The starting design is a 63-residue helical minibinder that sits against an E2 ubiquitin-conjugating enzyme.

Target sequence: PRTAPGRPLNDLWELPPNRPHRDDPQPPPLSPPAPQGAVSGSVQATDRLMKELRDIYRSASFKGGNYAVELMNDSLYDWNVKLLKVDEDSALHSDLQILKEKEGVDFILLNFTFKDNFPFDPPFVRVVSPVLSGGYVLGGGAICMELLTKQGWSSAYSVESVIMQISATLVKGKARVQFGANKI

Starting design: NIRKRLLIQMVRVYRRNPLFRRVLRRFLRRVRGDDGDGDDDLLLYSEEELMELIEEFFDAEAQ

Folding the sequences together gives this model.
Amino acid sequence: PRTAPGRPLNDLWELPPNRPHRDDPQPPPLSPPAPQGAVSGSVQATDRLMKELRDIYRSASFKGGNYAVELMNDSLYDWNVKLLKVDEDSALHSDLQILKEKEGVDFILLNFTFKDNFPFDPPFVRVVSPVLSGGYVLGGGAICMELLTKQGWSSAYSVESVIMQISATLVKGKARVQFGANKI
Amino acid sequence: NIRKRLLIQMVRVYRRNPLFRRVLRRFLRRVRGDDGDGDDDLLLYSEEELMELIEEFFDAEAQ
Repeated sequence: PRTAPGRPLNDLWELPPNRPHRDDPQPPPLSPPAPQGAVSGSVQATDRLMKELRDIYRSASFKGGNYAVELMNDSLYDWNVKLLKVDEDSALHSDLQILKEKEGVDFILLNFTFKDNFPFDPPFVRVVSPVLSGGYVLGGGAICMELLTKQGWSSAYSVESVIMQISATLVKGKARVQFGANKI
Repeated sequence: NIRKRLLIQMVRVYRRNPLFRRVLRRFLRRVRGDDGDGDDDLLLYSEEELMELIEEFFDAEAQ
């Protein structure tokens, strides 16, 4: 998966693990987060992601349980987002009720990864589960939305607004759950 | 609940991410006026104290 590098940072280290000491040059950031074990990041991106989490924490939609956020490998740069309350009038909602009966899961799981230059590049977002057809979702879970491209992204957009827009776009684009694990 | 779960995760991020610690420390100095000698004071905080500090950061607004 595209989870952040999994190495824990001890309190003795002020830099990502692949930086030996504070005087050493920083390797160039990789996108998505580098699998070479380094926690990628910049002070600017870290500051912004903390603000994004603060805004989410305080938001009515998050407080109301419309979605959940989990940081993967304790990384600010790798989030799983569960869409918990899909529009009840949608066919997608009906599919999720069937999915719950069959597999015990009734949410859509998204993964967001962020580059070291966030917020100037968009998050990279994919649908992890279930497998969806329609809704602008491609094979492998990529989402074809202009706001997720560098050309359509604005640093003024909030991550919460992206979450909400994806939820609405899946419904508007008539996304459906693909039942049956062997069908792609 | 999902808010508490996020706070618990943020404690783990705090312990593993020096950039997060730097940002949180700057916030706390501004809000509380702490004049401690810096990084080491925050490293001594318990999990419960860290959750409270992180929640203070997340809830900080003009009321």

The binder's first helix lies across target Tyr57, Phe62 and Leu71, reaching the loop that holds Asp74 and Leu76. Its second helix meets target Asp47 and Met50, while its fourth rests around target Arg54 and Tyr57. All structures and binding outcomes here are computer predictions, not measurements.

## Candidate 1: positions 2 and 57

Binder Ile2 touches target Phe62 and Ala68, and binder Phe57 touches target Met50 and Arg54. Would mutating isoleucine 2 to valine and phenylalanine 57 to histidine hurt binding?

Yes, it is predicted to hurt badly, so the starting design stays. No reliable pose emerges. Reduced hydrophobic surface is a plausible cause, but neither mutation can be singled out.

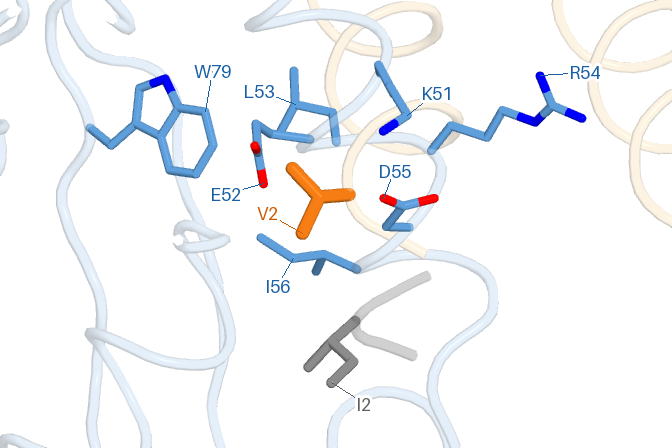
Isoleucine 2 to valine, overlaid on the earlier pose, with the old side chain gray, the new one orange and target residues including Leu53, Ile56 and Trp79 blue. These views use one predicted model apiece and draw its polar contacts as dashes; some don't hold up in repeat predictions, and the text doesn't count them.

## Candidate 2: position 60

Binder Ala60 only grazes target Arg54 and Arg58. True or false: would alanine 60 to aspartate favor binding?

False; predicted binding is about the same, and alanine stays. Aspartate also just brushes those arginines, apparently too loosely for its negative charge to pay off.

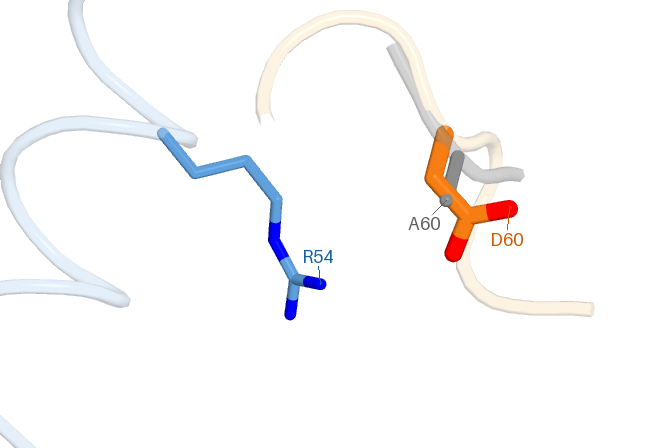
Alanine 60 to aspartate, with target Arg54.

## Candidate 3: position 23

Binder Val23, in the second helix, rests against target Asp47 and Met50. Does the valine 23 to arginine candidate bind more tightly than the running best?

Yes, it is predicted to bind far more tightly and becomes the running best. Arginine forms a salt bridge with target Asp47, probably suiting that carboxylate better than nonpolar valine does. The pose also shifts, bringing binder Leu6 onto target Val69 and letting binder Gln9 hydrogen-bond to target Asp74.

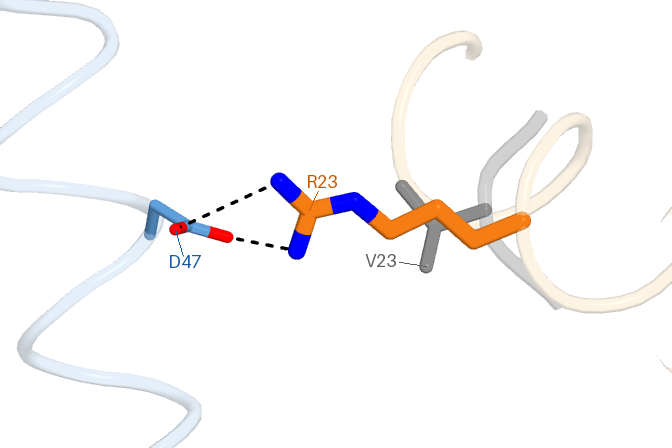
Valine 23 to arginine, with target Asp47 and the old binder overlaid on the new pose.

## Candidate 4: position 9

Binder Gln9 lies against target Glu70 and Leu71, hydrogen-bonding to the Leu71 backbone and to Asp74. Does glutamine 9 to serine improve the fit?

No, modelled binding is essentially unchanged, and glutamine stays. The shorter serine still touches target Leu71 but loses the hydrogen bonds, which suggests they add little net benefit.

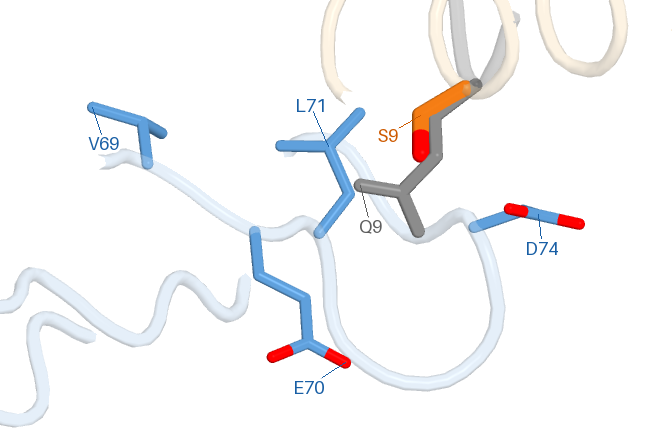
Glutamine 9 to serine, with target Glu70, Leu71 and Asp74.

## Candidate 5: positions 23 and 45

Binder Arg23 pairs with target Asp47, while Tyr45, in a binder loop, touches target Pro1 and shares a backbone hydrogen bond with it. Are arginine 23 to isoleucine and tyrosine 45 to tryptophan bad news for binding?

Yes, predicted binding is far worse, and both are dropped. Isoleucine only skims target Asp47 and Met50, and tryptophan finds no lasting contact. Given candidate 3, the missing salt bridge is a likely cause, though the loop mutation may contribute.

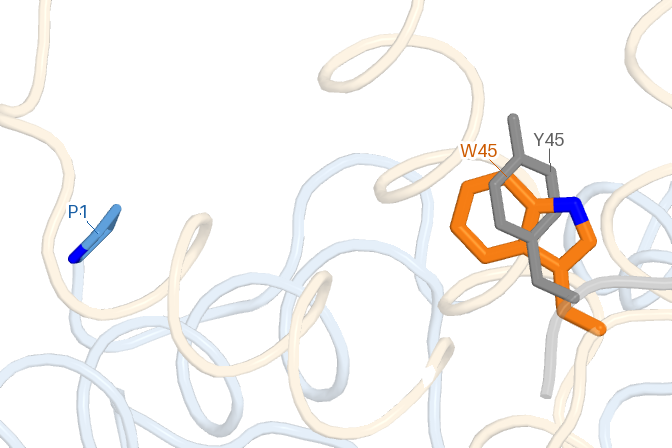
Tyrosine 45 to tryptophan, with target Pro1.

## Candidate 6: positions 12 and 13

Binder Arg12 forms a salt bridge with target Asp74, and binder Val13 nestles against target Met50 and Leu76. Would arginine 12 to asparagine and valine 13 to asparagine hurt binding?

Yes, they are predicted to hurt, and neither is kept. Binder Asn12 hydrogen-bonds to target Asp74, and Asn13 to that residue's backbone. These bonds may not repay the cost of losing a charge pair and placing a polar amide against target Met50 and Leu76.

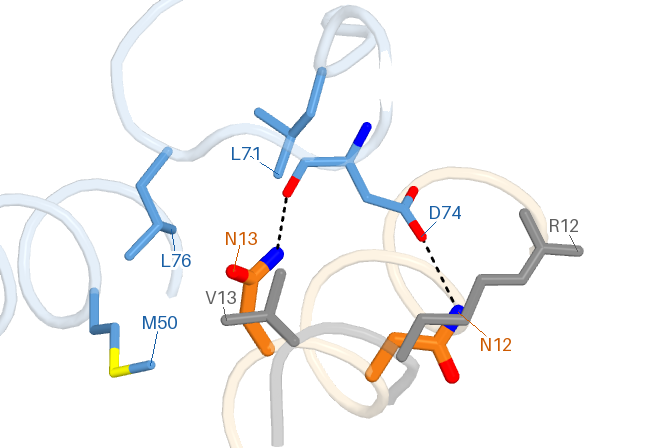
Arginine 12 to asparagine and valine 13 to asparagine, with target Met50, Asp74 and Leu76.

## Candidate 7: position 2

In the running best, binder Ile2 touches target Ala68. True or false: would isoleucine 2 to tyrosine favor binding?

False; computed binding hardly moves, so isoleucine stays. The ring keeps that contact and also reaches target Lys82 and Leu84. Extra contact at this tip of the helix seems to be worth little.

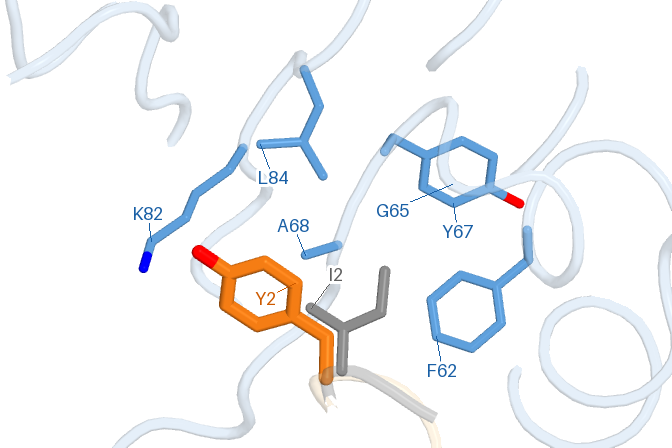
Isoleucine 2 to tyrosine, with target Ala68, Lys82 and Leu84.

## Candidate 8: positions 16 and 55

Binder Arg16 makes a salt bridge with target Asp74, and binder Glu55 touches and hydrogen-bonds to target Tyr57. Do arginine 16 to glutamate and glutamate 55 to isoleucine give tighter binding than the running best?

No, it is expected to be about as tight, and the pair is left behind. Binder Glu16 has no stable partner, and Ile55 only grazes target Tyr57. The old interactions may be dispensable, or offset by new ones as the pose shifts, such as binder Asn17 meeting target Met50.

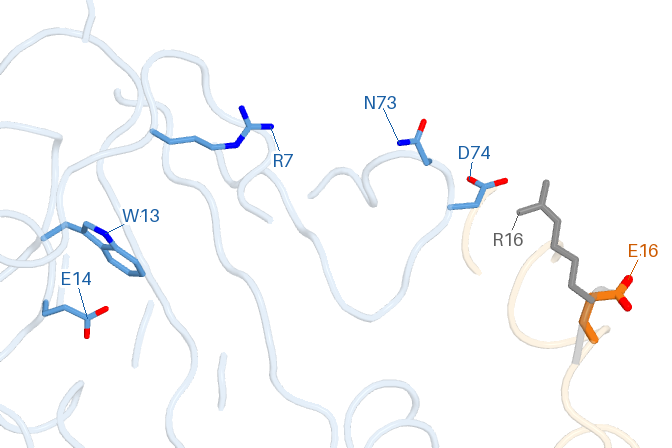
Arginine 16 to glutamate, with target residues including Asn73 and Asp74.

## Candidate 9: positions 15 and 20

Binder Arg15 touches target Pro1, while binder Phe20 sits among target Thr46, Asp47, Met50 and Leu76. Do arginine 15 to histidine and phenylalanine 20 to glutamate improve complementarity?

No, predicted binding worsens greatly, and both are discarded. The binder takes a different pose, with neither new residue holding onto the target. Replacing an aromatic ring with a negative charge in a largely nonpolar patch beside target Asp47 is probably costly, although that mutation is not tested alone.

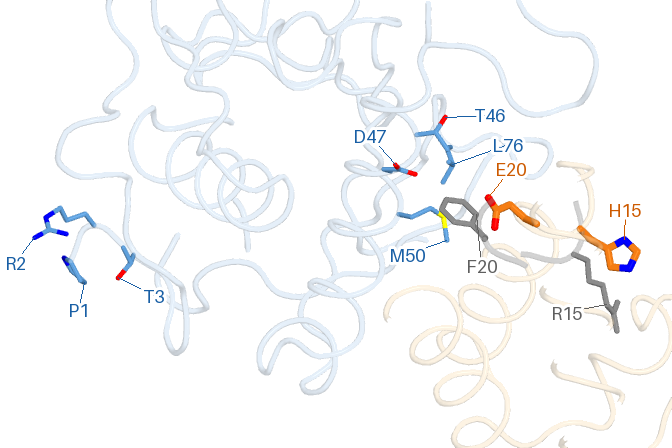
Arginine 15 to histidine and phenylalanine 20 to glutamate, with target Pro1, Asp47, Met50 and Leu76.

## Candidate 10: position 3

Binder Arg3 lies along target Tyr57, Phe62 and the similarly charged Lys63, and hydrogen-bonds to the Tyr57 backbone. Is arginine 3 to methionine bad news for binding?

No, the prediction is neither good nor bad, and arginine remains. Methionine touches the same residues, so losing the hydrogen bond and relieving the charge repulsion may roughly cancel.

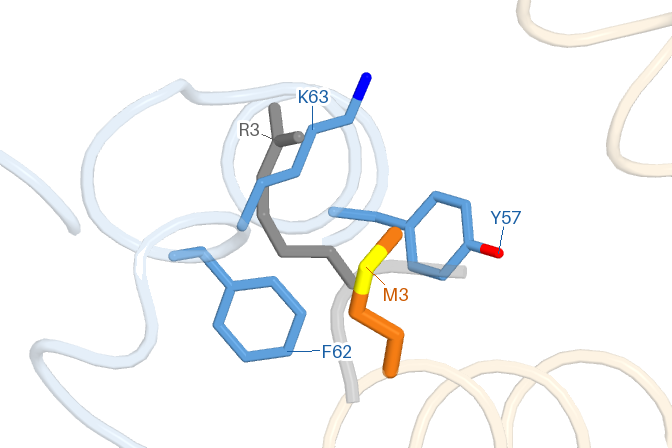
Arginine 3 to methionine, with target Tyr57, Phe62 and Lys63.

## Candidate 11: positions 16 and 50

Binder Arg16 pairs with target Asp74, and binder Leu50 touches target Pro1. Would arginine 16 to glutamine and leucine 50 to glutamine hurt binding?

Yes, they are expected to weaken it, so the running best stands. Binder Gln16 scarcely reaches target Asp74, and Gln50 has no steady contact. Candidate 8 loses the same salt bridge without predicted harm, which casts some suspicion on the leucine mutation without settling the matter.

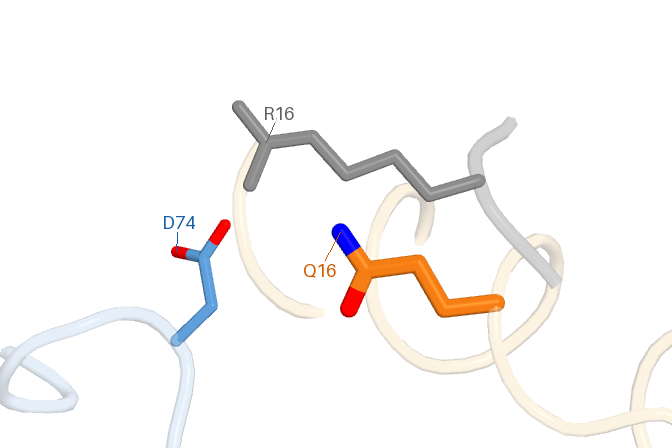
Arginine 16 to glutamine, with target Asp74 and the old binder overlaid on the new pose.

## Candidate 12: positions 16 and 18

Binder Arg16 still bridges to target Asp74, while binder Pro18, in the second helix, has no consistent target contact. True or false: would arginine 16 to lysine and proline 18 to alanine favor binding?

True; predicted binding improves, and this becomes the running best. The pose shifts, lysine only brushes target Asp74, and alanine gains no steady partner, so the contacts do not explain the gain. Alanine may suit the helix better, but the two effects cannot be separated.

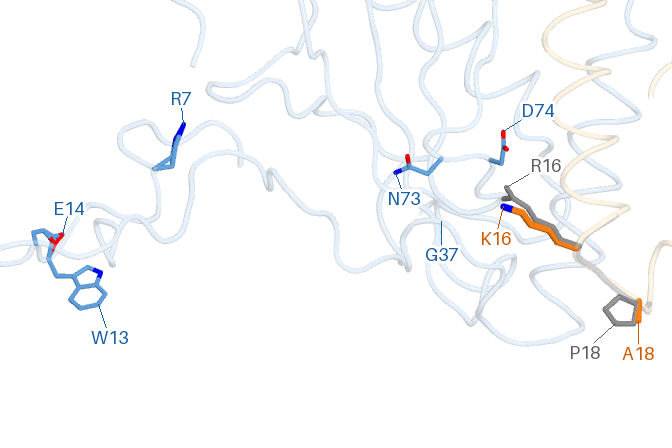
Arginine 16 to lysine and proline 18 to alanine, with target residues including Asn73 and Asp74.

## Candidate 13: position 13

Binder Val13 rests on target Met50 and Leu76. Does the valine 13 to tyrosine candidate bind more tightly than the running best?

No, it is predicted to bind far less tightly, and valine stays. Tyrosine touches target Leu71, Ser75 and Leu76 and hydrogen-bonds to the backbone of Asp74 and Ser75. Its bulk probably disturbs its neighbors: binder Phe20 loses target Leu76, and binder Gln9 loses its bond to target Asp74.

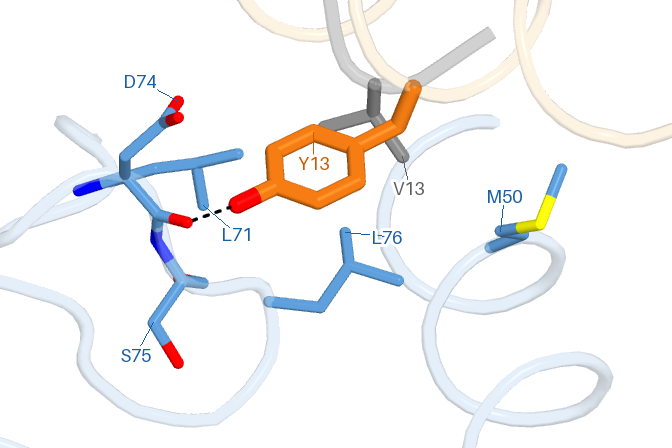
Valine 13 to tyrosine, with target Met50, Leu71, Asp74, Ser75 and Leu76.

## Candidate 14: positions 3 and 9

Binder Arg3 contacts target Tyr57, Phe62 and Lys63, and binder Gln9 hydrogen-bonds to target Leu71 and Asp74. Do arginine 3 to phenylalanine and glutamine 9 to tyrosine improve the fit?

No, computed binding falls sharply, and neither is kept. The pose is too uncertain to read contacts from. Since methionine at 3 and serine at 9 are each tolerated, a rigid ring may fit poorly at one or both positions.

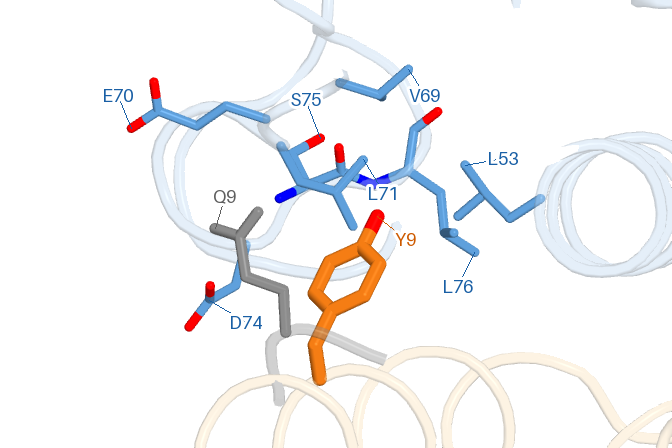
Glutamine 9 to tyrosine, overlaid on the earlier pose, with target Glu70, Leu71 and Asp74.

## Candidate 15: position 6

Binder Leu6 sits against target Phe62 and Val69. Is leucine 6 to phenylalanine bad news for binding?

No, it is predicted to make little difference, and leucine stays. The ring additionally reaches target Leu53 and Tyr57, but binder Val13 loses target Met50 and Leu76. Gains and losses along the helix may balance out.

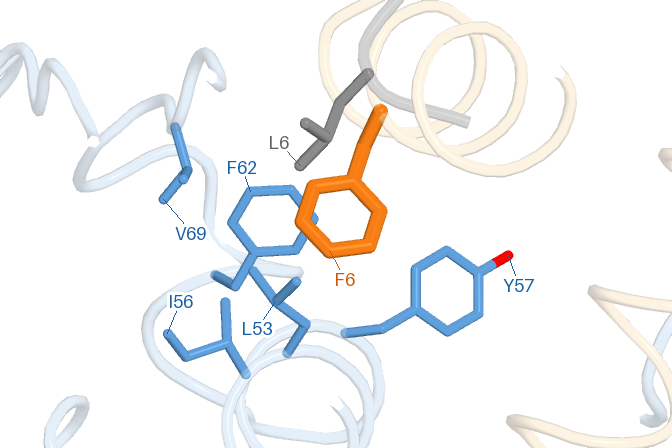
Leucine 6 to phenylalanine, with target Leu53, Tyr57, Phe62 and Val69 and the old binder overlaid on the new pose.

## What the predictions favor

The overall best is candidate 12, carrying valine 23 to arginine, arginine 16 to lysine and proline 18 to alanine. It is predicted to bind far better than the starting design, with a confidently modelled interface.

Final design: NIRKRLLIQMVRVYRKNALFRRRLRRFLRRVRGDDGDGDDDLLLYSEEELMELIEEFFDAEAQ

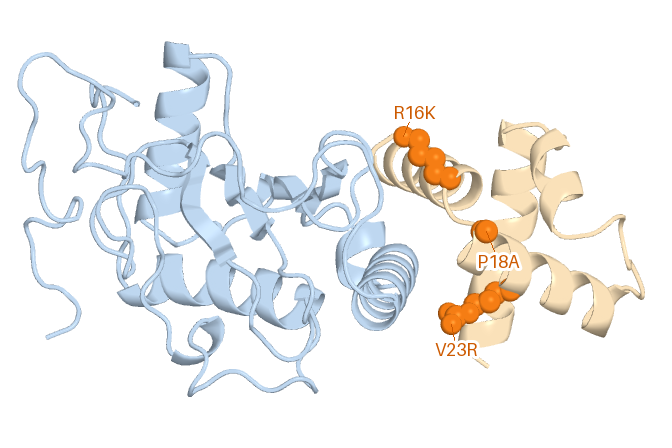
The final complex, with the target pale blue, the binder pale orange and side chains that differ from the start as orange spheres.

The predictions most clearly favor arginine at binder position 23, opposite target Asp47. Beside it, they favor keeping hydrophobic cover over target Met50 and Leu76, supplied by the binder's compact Val13 and aromatic Phe20. Binder Leu6, Leu7 and Met10 extend this nonpolar face toward target Tyr57 and Phe62, while binder Gln9 and Arg12 give target Asp74 polar partners. Binder Lys16 and Ala18 are favored as a pair, for unclear reasons.

The predictions argue against a bulky ring at binder position 13. With less certainty, because the mutations come in pairs, they also disfavor a polar residue at 13, an acid at 20 and aromatic rings at 3 and 9 together. Larger rings at 2 or 6 add contacts without improving predicted binding, so matching the target's charge and shape appears to matter more than simply touching more of it.